# Substitutions in a minibinder against a bacterial Tyr recombinase domain-containing protein

The target was a bacterial Tyr recombinase domain-containing protein.

Target sequence: MRSEWIPKGDFEMILAALTPENRLACEVSLATGLRINDVLALTPDKVRKQRFTVYEQKTGKARRVRLPADLVERCLACSGQHYVFQHRLNGRYHRTRQAVWKDLKKTAERFNVRKNITPHSARKEYAVEEFERCGGDLKRVQRLLCHSSEAVTALYAMANVLNKKARF

Starting binder sequence: EEDDDDEEDEEDMEEEMEVMAALMVSAFERIISGDGDGEEREFYLRAFLFLLNLYQDFYEEYVERRRRR

Co-folded model of the target and the binder:
């Protein structure tokens, strides 16, 4: 995911165009599997340890985390006194998820991600075609793309299928 | 008055979730296409899960705003 790696898709291009602090927050999330809200709450004391435990804000579950040394260095370089990702206006608070997402969204719109894939029809077509190759439940995928509460559940199910295949 | 601000925010949130979903579909397509190597596939698995977590958090916020109405 560094400079020698050539971006091949929309997400890579979006990451490359974020502000340095927001990109770093996303990179930490990608490297650790932590939710972005938990990344934004990291303290320099925890990050300095490189290996540490995070109690997920949403679930309360404990996660053991290891940061690669280059990410530790970058996190400490940008850290405020209280948080690695401090709020722009008040260092006693961390940067908000909304600030990170605002950057992601504006960058995604600049690369015309939605123009190439209409939100509802493109999601249905791509998900249906690729899910059929995996032998998945077509009706379930179609229902997901209608922005229901079931959409979130079925997207998690797709993620679980993908994780299972990657691990053998 | 406040309804106008909330309604505009809800439409903005719906648009934002659509962008997020489009990115997730794109990542999913890259994962199952079989064109990339294992390192690229792992990257897109992580990207998909990252986006899914954002979508979940944003969707919950969206539902909460609509419930207040």
């Amino acid at each position: 995911m560094r400079s020698e790696w050539i971006p091949k898709g929309d997400f890579e291009m979006i990451l490359a165009a974020l502000t340095p602090e927001n990109r770093l927050a996303c990179e930490v999330s990608l490297a650790t599997g932590l939710r972005i809200n938990d990344v934004l709450a990291l303290t320099p004391d925890k990050v300095r340890k490189q290996r540490f435990t995070v109690y997920e804000q949403k679930t309360g579950k404990a996660r053991r985390v290891r940061l690669p040394a280059d990410l530790v260095e970058r996190c400490l370089a940008c850290s405020g006194q209280h948080y690695v990702f401090q709020h722009r206006l008040n260092g006693r608070y961390h940067r908000t998820r909304q600030a990170v997402w605002k950057d992601l969204k504006k960058t995604a719109e600049r690369f015309n991600v939605r123009k190439n894939i209409t939100p509802h029809s493109a999601r249905k077509e791509y998900a249906v075609e690729e899910f059929e190759r995996c032998g998945g439940d077509l009706k379930r995928v179609q229902r997901l793309l209608c922005h229901s509460s079931e959409a979130v559940t079925a997207l998690y199910a797709m993620a679980n299928v993908l994780n299972k295949k990657a691990r053998f | 008055e406040e309804d106008d601000d909330d309604e505009e925010d809800e439409e903005d949130m719906e648009e934002e979730m659509e962008v997020m979903a489009a990115l997730m579909v794109s990542a999913f397509e890259r994962i199952i296409s079989g064109d990339g190597d294992g390192e690229e596939r792992e990257f897109y698995l992580r990207a998909f899960l990252f986006l899914l977590n954002l979508y979940q958090d944003f969707y919950e916020e969206y539902v909460e705003r609509r419930r207040r109405r």

All structures and binding outcomes described here were computed, not measured.

## 1. E16F+A21I+E29M+L49N

Relative to the starting design, E16F+A21I+E29M+L49N was predicted to strengthen binding greatly. In the binder's first helix, position 16 gave up a hydrogen bond to target W101 and, as phenylalanine, lay against L104 and K105. Two previously unengaged positions found partners: I21 met target L145, and M29 met target Y126 and A127. In the second helix, N49 only grazed target A159, against which leucine had packed.

Added nonpolar contact probably helped, but the binder also shifted, and no substitution could be credited alone. This variant became the reference, the best design so far and the basis for further changes.

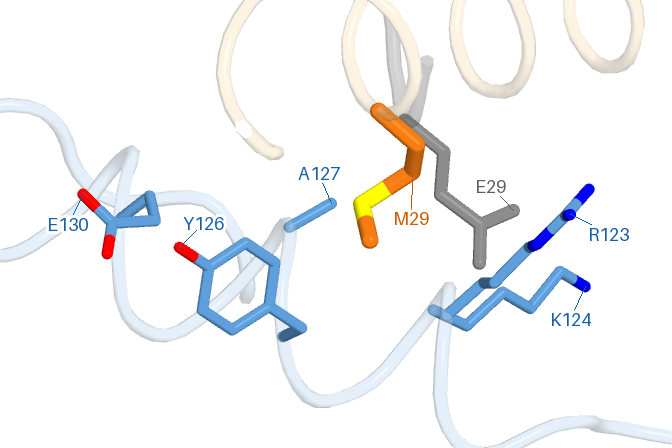
E29M near target Y126, A127 and E130, with the old side chain gray, the new one orange and target residues blue. Each close-up shows one of several predicted models, with close polar atoms joined by dashes; the discussion ignores those that don't recur across predictions.

## 2. L45F+D57S

The pair L45F+D57S was predicted to weaken binding sharply and was discarded. In the reference, binder L45 rested against target L162, and D57 formed a salt bridge with target K58. The variant could not be placed reliably on the target. Serine could not preserve the charge pair, and phenylalanine may have crowded a site that accommodated leucine.

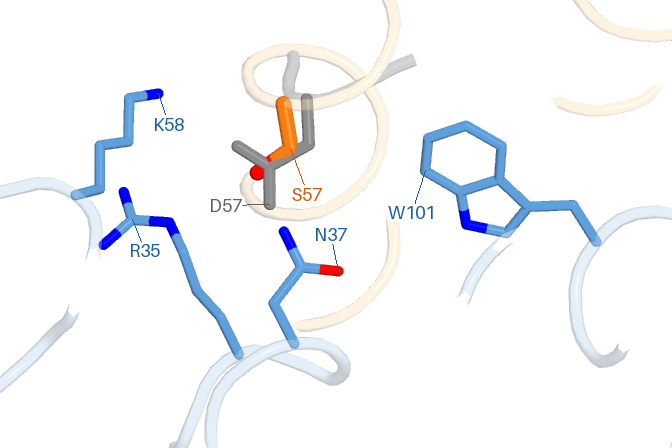
D57S overlaid on the reference pose, near target R35, N37, K58 and W101.

## 3. M29E+Y44F+N53R+E60R

Predicted binding was far weaker with M29E+Y44F+N53R+E60R, so the reference stood. No dependable complex emerged, but the old contacts suggested several costs. Binder position 29 regained a charge beside target Y126 and A127, while Y44F removed the hydroxyl available for hydrogen bonding to target E12. Binder N53 had touched target R35 and E60 had paired with target K58, so both new arginines risked repulsion.

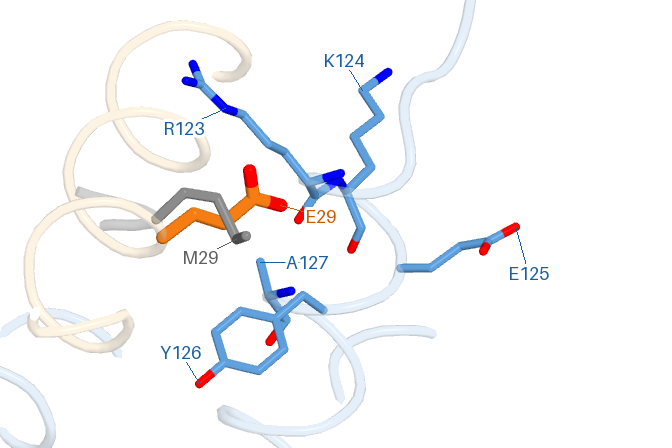
M29E overlaid on the reference pose, beside target residues R123 through A127.

## 4. I21Y+M29L

I21Y+M29L was predicted to weaken binding greatly and was not kept. Binder I21 had packed against target L145, and M29 against target Y126 and A127; where their replacements lay was uncertain. Tyrosine is bulkier than isoleucine, and leucine is shorter and more branched than methionine, so either may have fitted poorly.

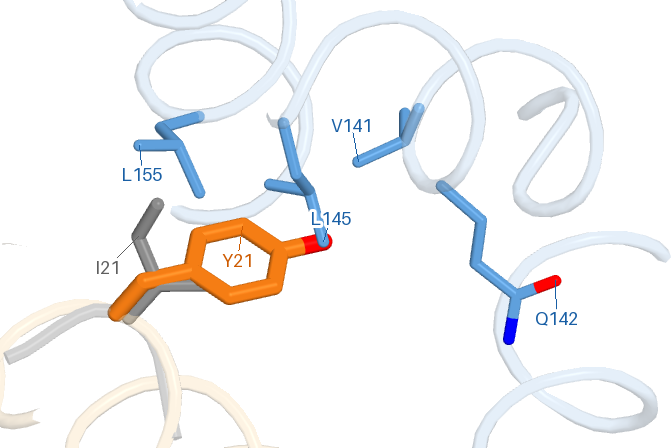
I21Y superimposed on the reference pose, among target V141, Q142, L145 and L155.

## 5. D5E+I32M

D5E+I32M was predicted to strengthen binding, and it became the reference. Binder I32 had contacted only target E130, whereas methionine also reached V161, L162 and K165. In the binder's N-terminal loop, D5 had brushed target Q98, and E5 had no lasting partner. The reach of the flexible methionine was the likelier explanation, although the two substitutions were not separated.

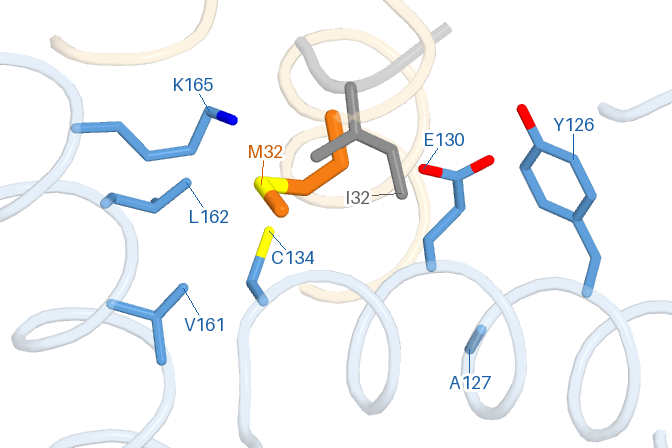
I32M with surrounding target residues, including E130, V161, L162 and K165.

## 6. L51P

The single substitution L51P was predicted to weaken binding severely, and leucine was retained. Binder L51 had lain against target F11 from the middle of the second helix. Proline lacks the backbone amide hydrogen that a helix needs there, so it probably distorted the helix as well as removing a nonpolar contact. No well-defined complex was obtained.

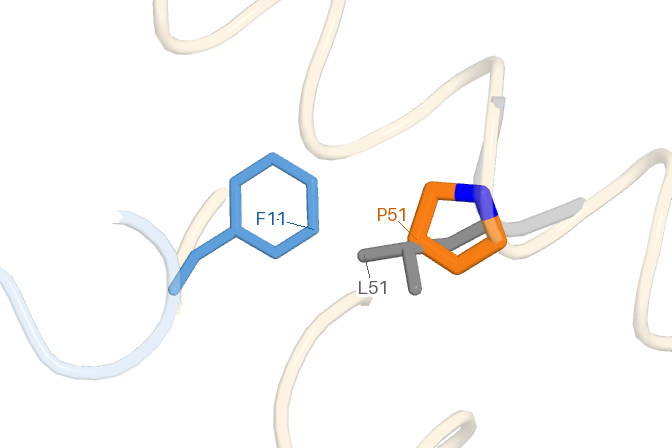
L51P overlaid on the reference pose, next to target F11.

## 7. E1R+E18K+L23V+F28Q

With E1R+E18K+L23V+F28Q, binding was predicted to weaken greatly, and the set was dropped. Binder L23 had contacted target D10, F11, I14 and V113, while F28 sat among target F131, M158, V161 and L162. A shorter valine and a polar glutamine plausibly served these largely nonpolar patches less well. The charge reversals affected binder E18, formerly paired with target R114, and E1, which had skimmed target R88. The variant's own contacts could not be established.

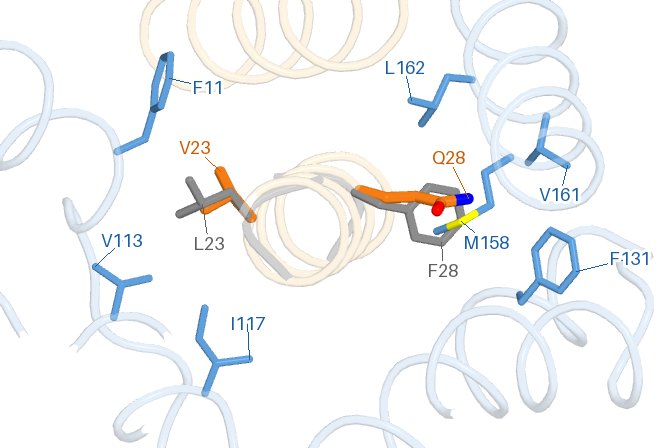
L23V and F28Q on the reference pose, with target residues including F11, V113, F131, M158 and L162.

## 8. Y59Q

Y59Q alone was predicted to weaken binding substantially and was not adopted. Binder Y59, late in the second helix, had packed against target S149 and hydrogen-bonded to its backbone. Glutamine made only glancing contact with target S149 and V152. Although it can also form hydrogen bonds, it apparently lacked the reach and flat packing surface of tyrosine.

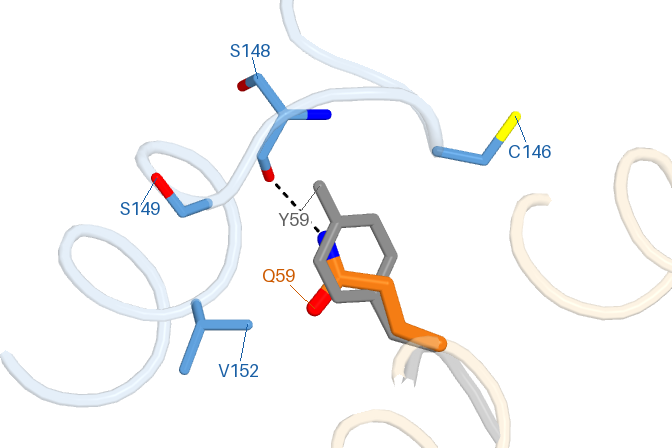
Y59Q near target C146, S148, S149 and V152.

## 9. E1Q+Q56E

Much weaker binding was predicted for E1Q+Q56E, leaving the reference unchanged. Binder Q56 had hydrogen-bonded to target R35 and Y156; glutamate kept the Y156 bond and formed salt bridges with target R35 and K58. Binder position 1 lost its faint contact with target R88.

Elsewhere, binder D12 gained a salt bridge to target K105 and I21 gained packing with target L145, but E15 lost its bridge to target R114 and Y59 let go of target S149. Those distant losses may have outweighed the gains, though the contacts gave no clear cause.

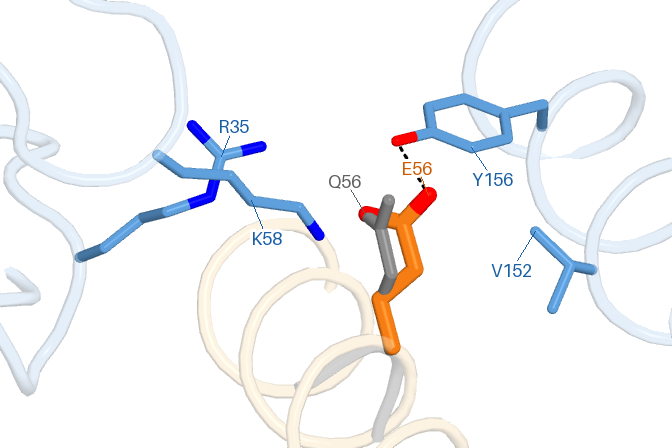
Q56E among target R35, K58, V152 and Y156.

## 10. F28I

F28I was predicted to weaken binding markedly, so phenylalanine stayed. Its ring had occupied the patch formed by target F131, M158, V161 and L162, and with isoleucine the binder had no convincing placement. Because this substitution was made alone, it suggested that hydrophobicity was insufficient here and that the size or flat shape of the ring mattered.

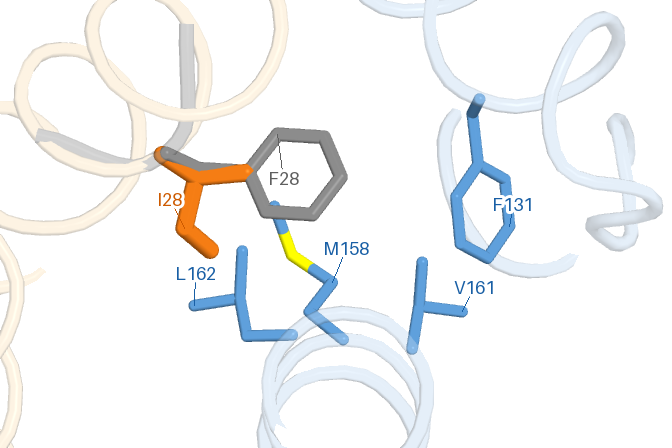
F28I superimposed on the reference pose, facing target F131, M158, V161 and L162.

## 11. E2W+R30D+L54F+Y55H

The combination E2W+R30D+L54F+Y55H was predicted to weaken binding greatly and was set aside. Binder E2 had rested on target K102, L54 on target W101, and Y55 on target V152 and L155; R30 had only skirted target P7, K8 and G9. Crowding by F54 or poorer packing by the smaller, more polar H55 was plausible, but without a reliable complex the cause remained open.

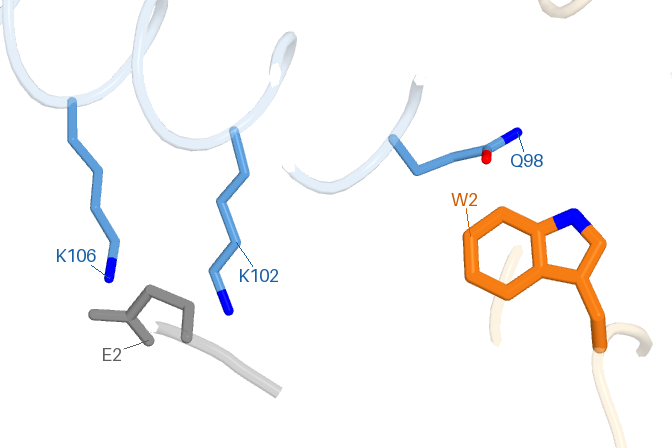
E2W overlaid on the reference pose, near target Q98, K102 and K106.

## 12. E1M+E2I+E15F+V25I

Binding was predicted to weaken steeply with E1M+E2I+E15F+V25I, and none of these was retained. Binder E15 had formed a salt bridge with target R114, despite lying near the like charge of E109. Binder E1 and E2 had been beside target R88 and K102, and V25 had lightly touched target A127 and M158. The new arrangement was unresolved, but removing acids near basic target residues may have cost more than nonpolar surface could repay.

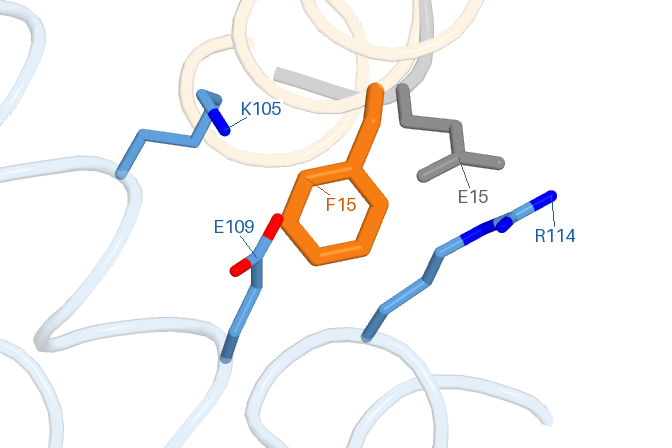
E15F placed on the reference pose, beside target K105, E109 and R114.

## 13. E1R+E2Q

E1R+E2Q was predicted to weaken binding and was not carried forward. Neither new residue kept a steady contact, whereas binder E1 had grazed target R88 and E2 had packed against target K102. A new hydrogen bond from binder N53 to target R35 evidently did not compensate. The acidic terminus may have offered a general attraction to this basic surface.

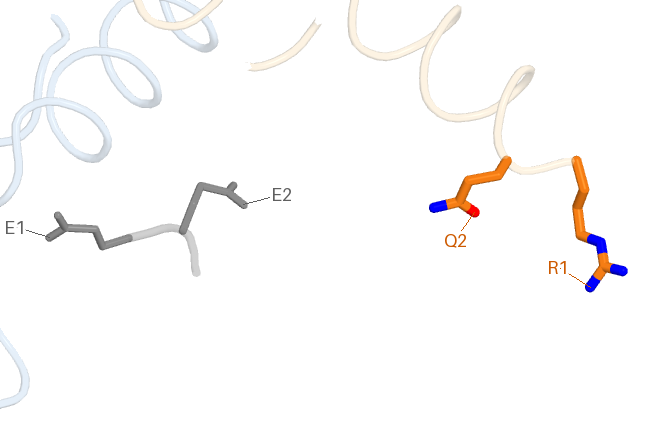
E1R and E2Q, with the old binder laid onto the new pose and no target residue near enough to draw.

## 14. E15Q+L23I+F28L+R30Q

E15Q+L23I+F28L+R30Q was predicted to weaken binding by a wide margin, and the reference held. The variant's position on the target was uncertain. Neutralizing binder E15 ruled out its salt bridge to target R114, while the changes at L23 and F28 reshaped side chains that had fitted against target F11 and I14, and F131 and M158, respectively. Binder R30 had made only marginal contact. The result agreed with the apparent need for a ring at position 28, without isolating it.

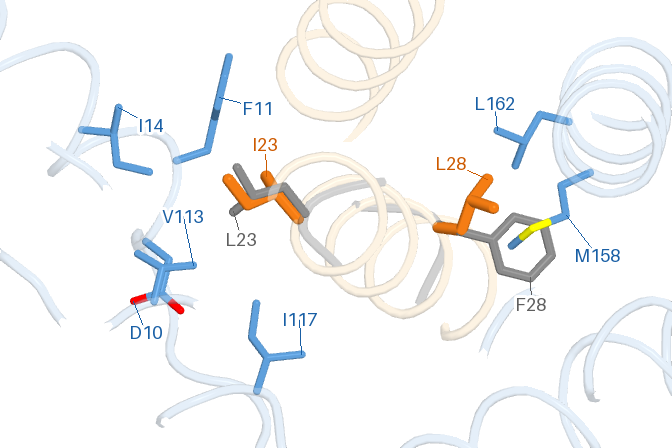
L23I and F28L on the reference pose, with target residues including F11, I14, V113, M158 and L162.

## 15. M24F+R46G

For M24F+R46G, the prediction was much weaker binding, and the pair was rejected. Binder M24 had packed against target L155, and R46 against target L30. No trustworthy complex was available for comparison. The rigid ring may have fitted worse than methionine, while glycine removed a side chain and may have loosened the second helix.

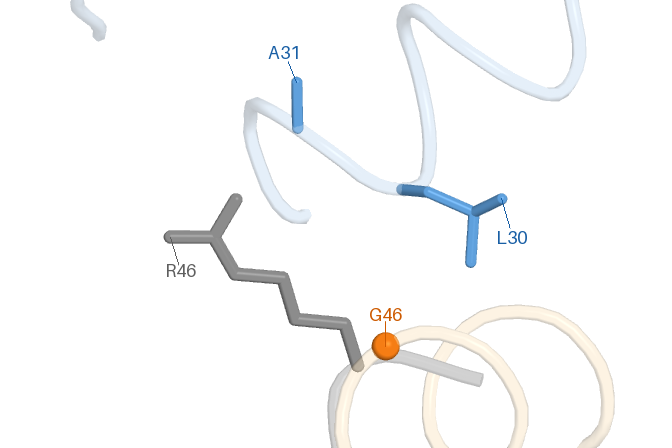
R46G overlaid on the reference pose, beside target L30 and A31.

## 16. E8M

E8M was predicted to strengthen binding and gave the new reference. In the binder's N-terminal loop, glutamate had touched only target K105, whereas methionine lay against W101, K102 and K105. Binder D12 and E15 also gained salt bridges to target K105. Methionine probably suited the tryptophan ring and the hydrocarbon stems of the lysines, leaving nearby acids to satisfy the charge.

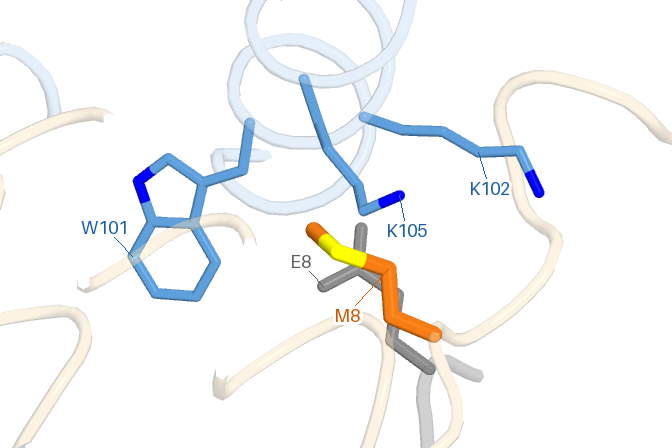
E8M against target W101, K102 and K105.

## 17. F58Q

Weaker binding was predicted for F58Q, which was not kept. Binder F58 had packed against target W101, which glutamine scarcely reached. Binder A22, V25 and Y59 gained packing elsewhere, but D6 lost its salt bridge to target K102, and M8 and D12 ceased packing against target K105. The aromatic contact may therefore have helped to seat this whole region.

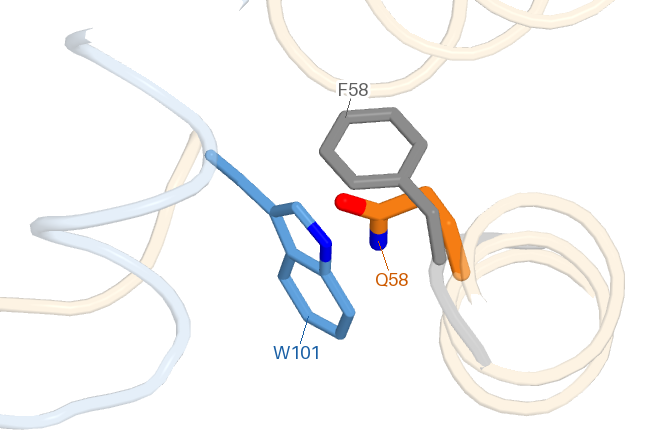
F58Q beside target W101.

## 18. Q56E

On its own, Q56E was predicted to leave binding essentially unchanged, and the reference kept glutamine. Glutamate preserved the hydrogen bond to target Y156 and added salt bridges to target R35 and K58. Meanwhile, binder M29 lost contact with target A127, and D35 lost its bridge to target K124.

These losses, or the cost of removing water from a charged group, may have cancelled the gain. The large decline in variant 9 thus seemed to depend on the accompanying E1Q or on the earlier reference.

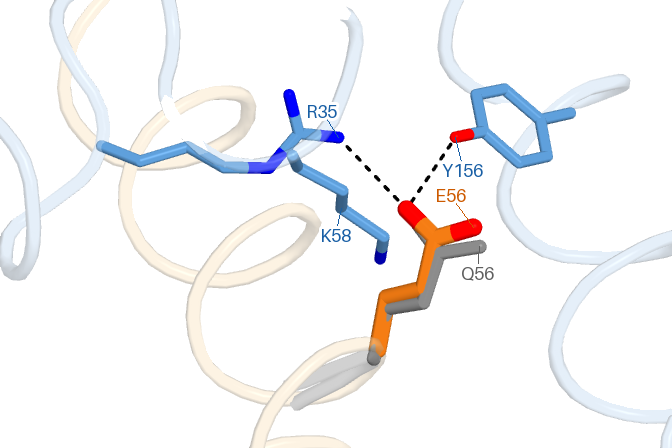
Q56E near target R35, K58 and Y156.

## The final design and what the target favored

Variant 16 was the best design overall, carrying D5E+E8M+E16F+A21I+E29M+I32M+L49N. It was predicted to bind far more strongly than the starting design, with a confidently modelled interface.

Final binder sequence: EEDDEDEMDEEDMEEFMEVMIALMVSAFMRIMSGDGDGEEREFYLRAFNFLLNLYQDFYEEYVERRRRR

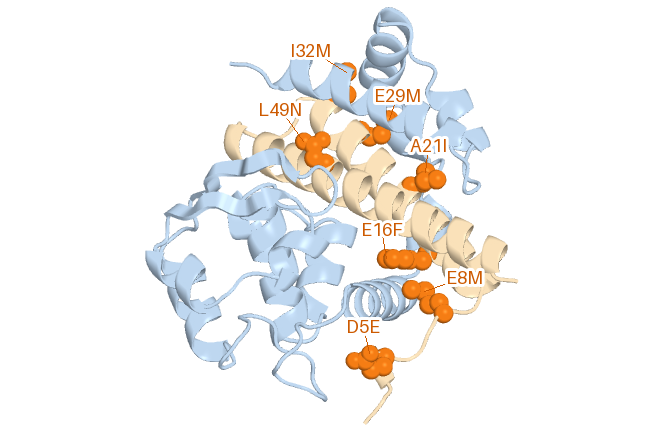
The final complex, with the target pale blue, the binder pale orange and side chains that differ from the start as orange spheres.

The predictions favored closely fitted nonpolar side chains on two intact helices. Single substitutions gave the clearest evidence: binder F28 suited the patch around target F131 and M158, F58 suited target W101, Y59 reached the backbone of target S149, and M8 spanned target W101 and the neighboring lysines. Binder F16, I21, M29 and M32 added packing, although they were supported only as members of groups. Binder L23 and L51 covered target F11.

Around this core, the predictions favored keeping acids near the target's basic residues, including binder E15 and E18 by target R114, D57 and E60 by target K58, and the acidic N-terminus, though this evidence also came from combined substitutions. Extra salt bridges at binder position 56 brought no predicted benefit. The changes to avoid were proline within the second helix, loss of the rings at positions 28, 58 and 59, and probably the removal or reversal of those negative charges.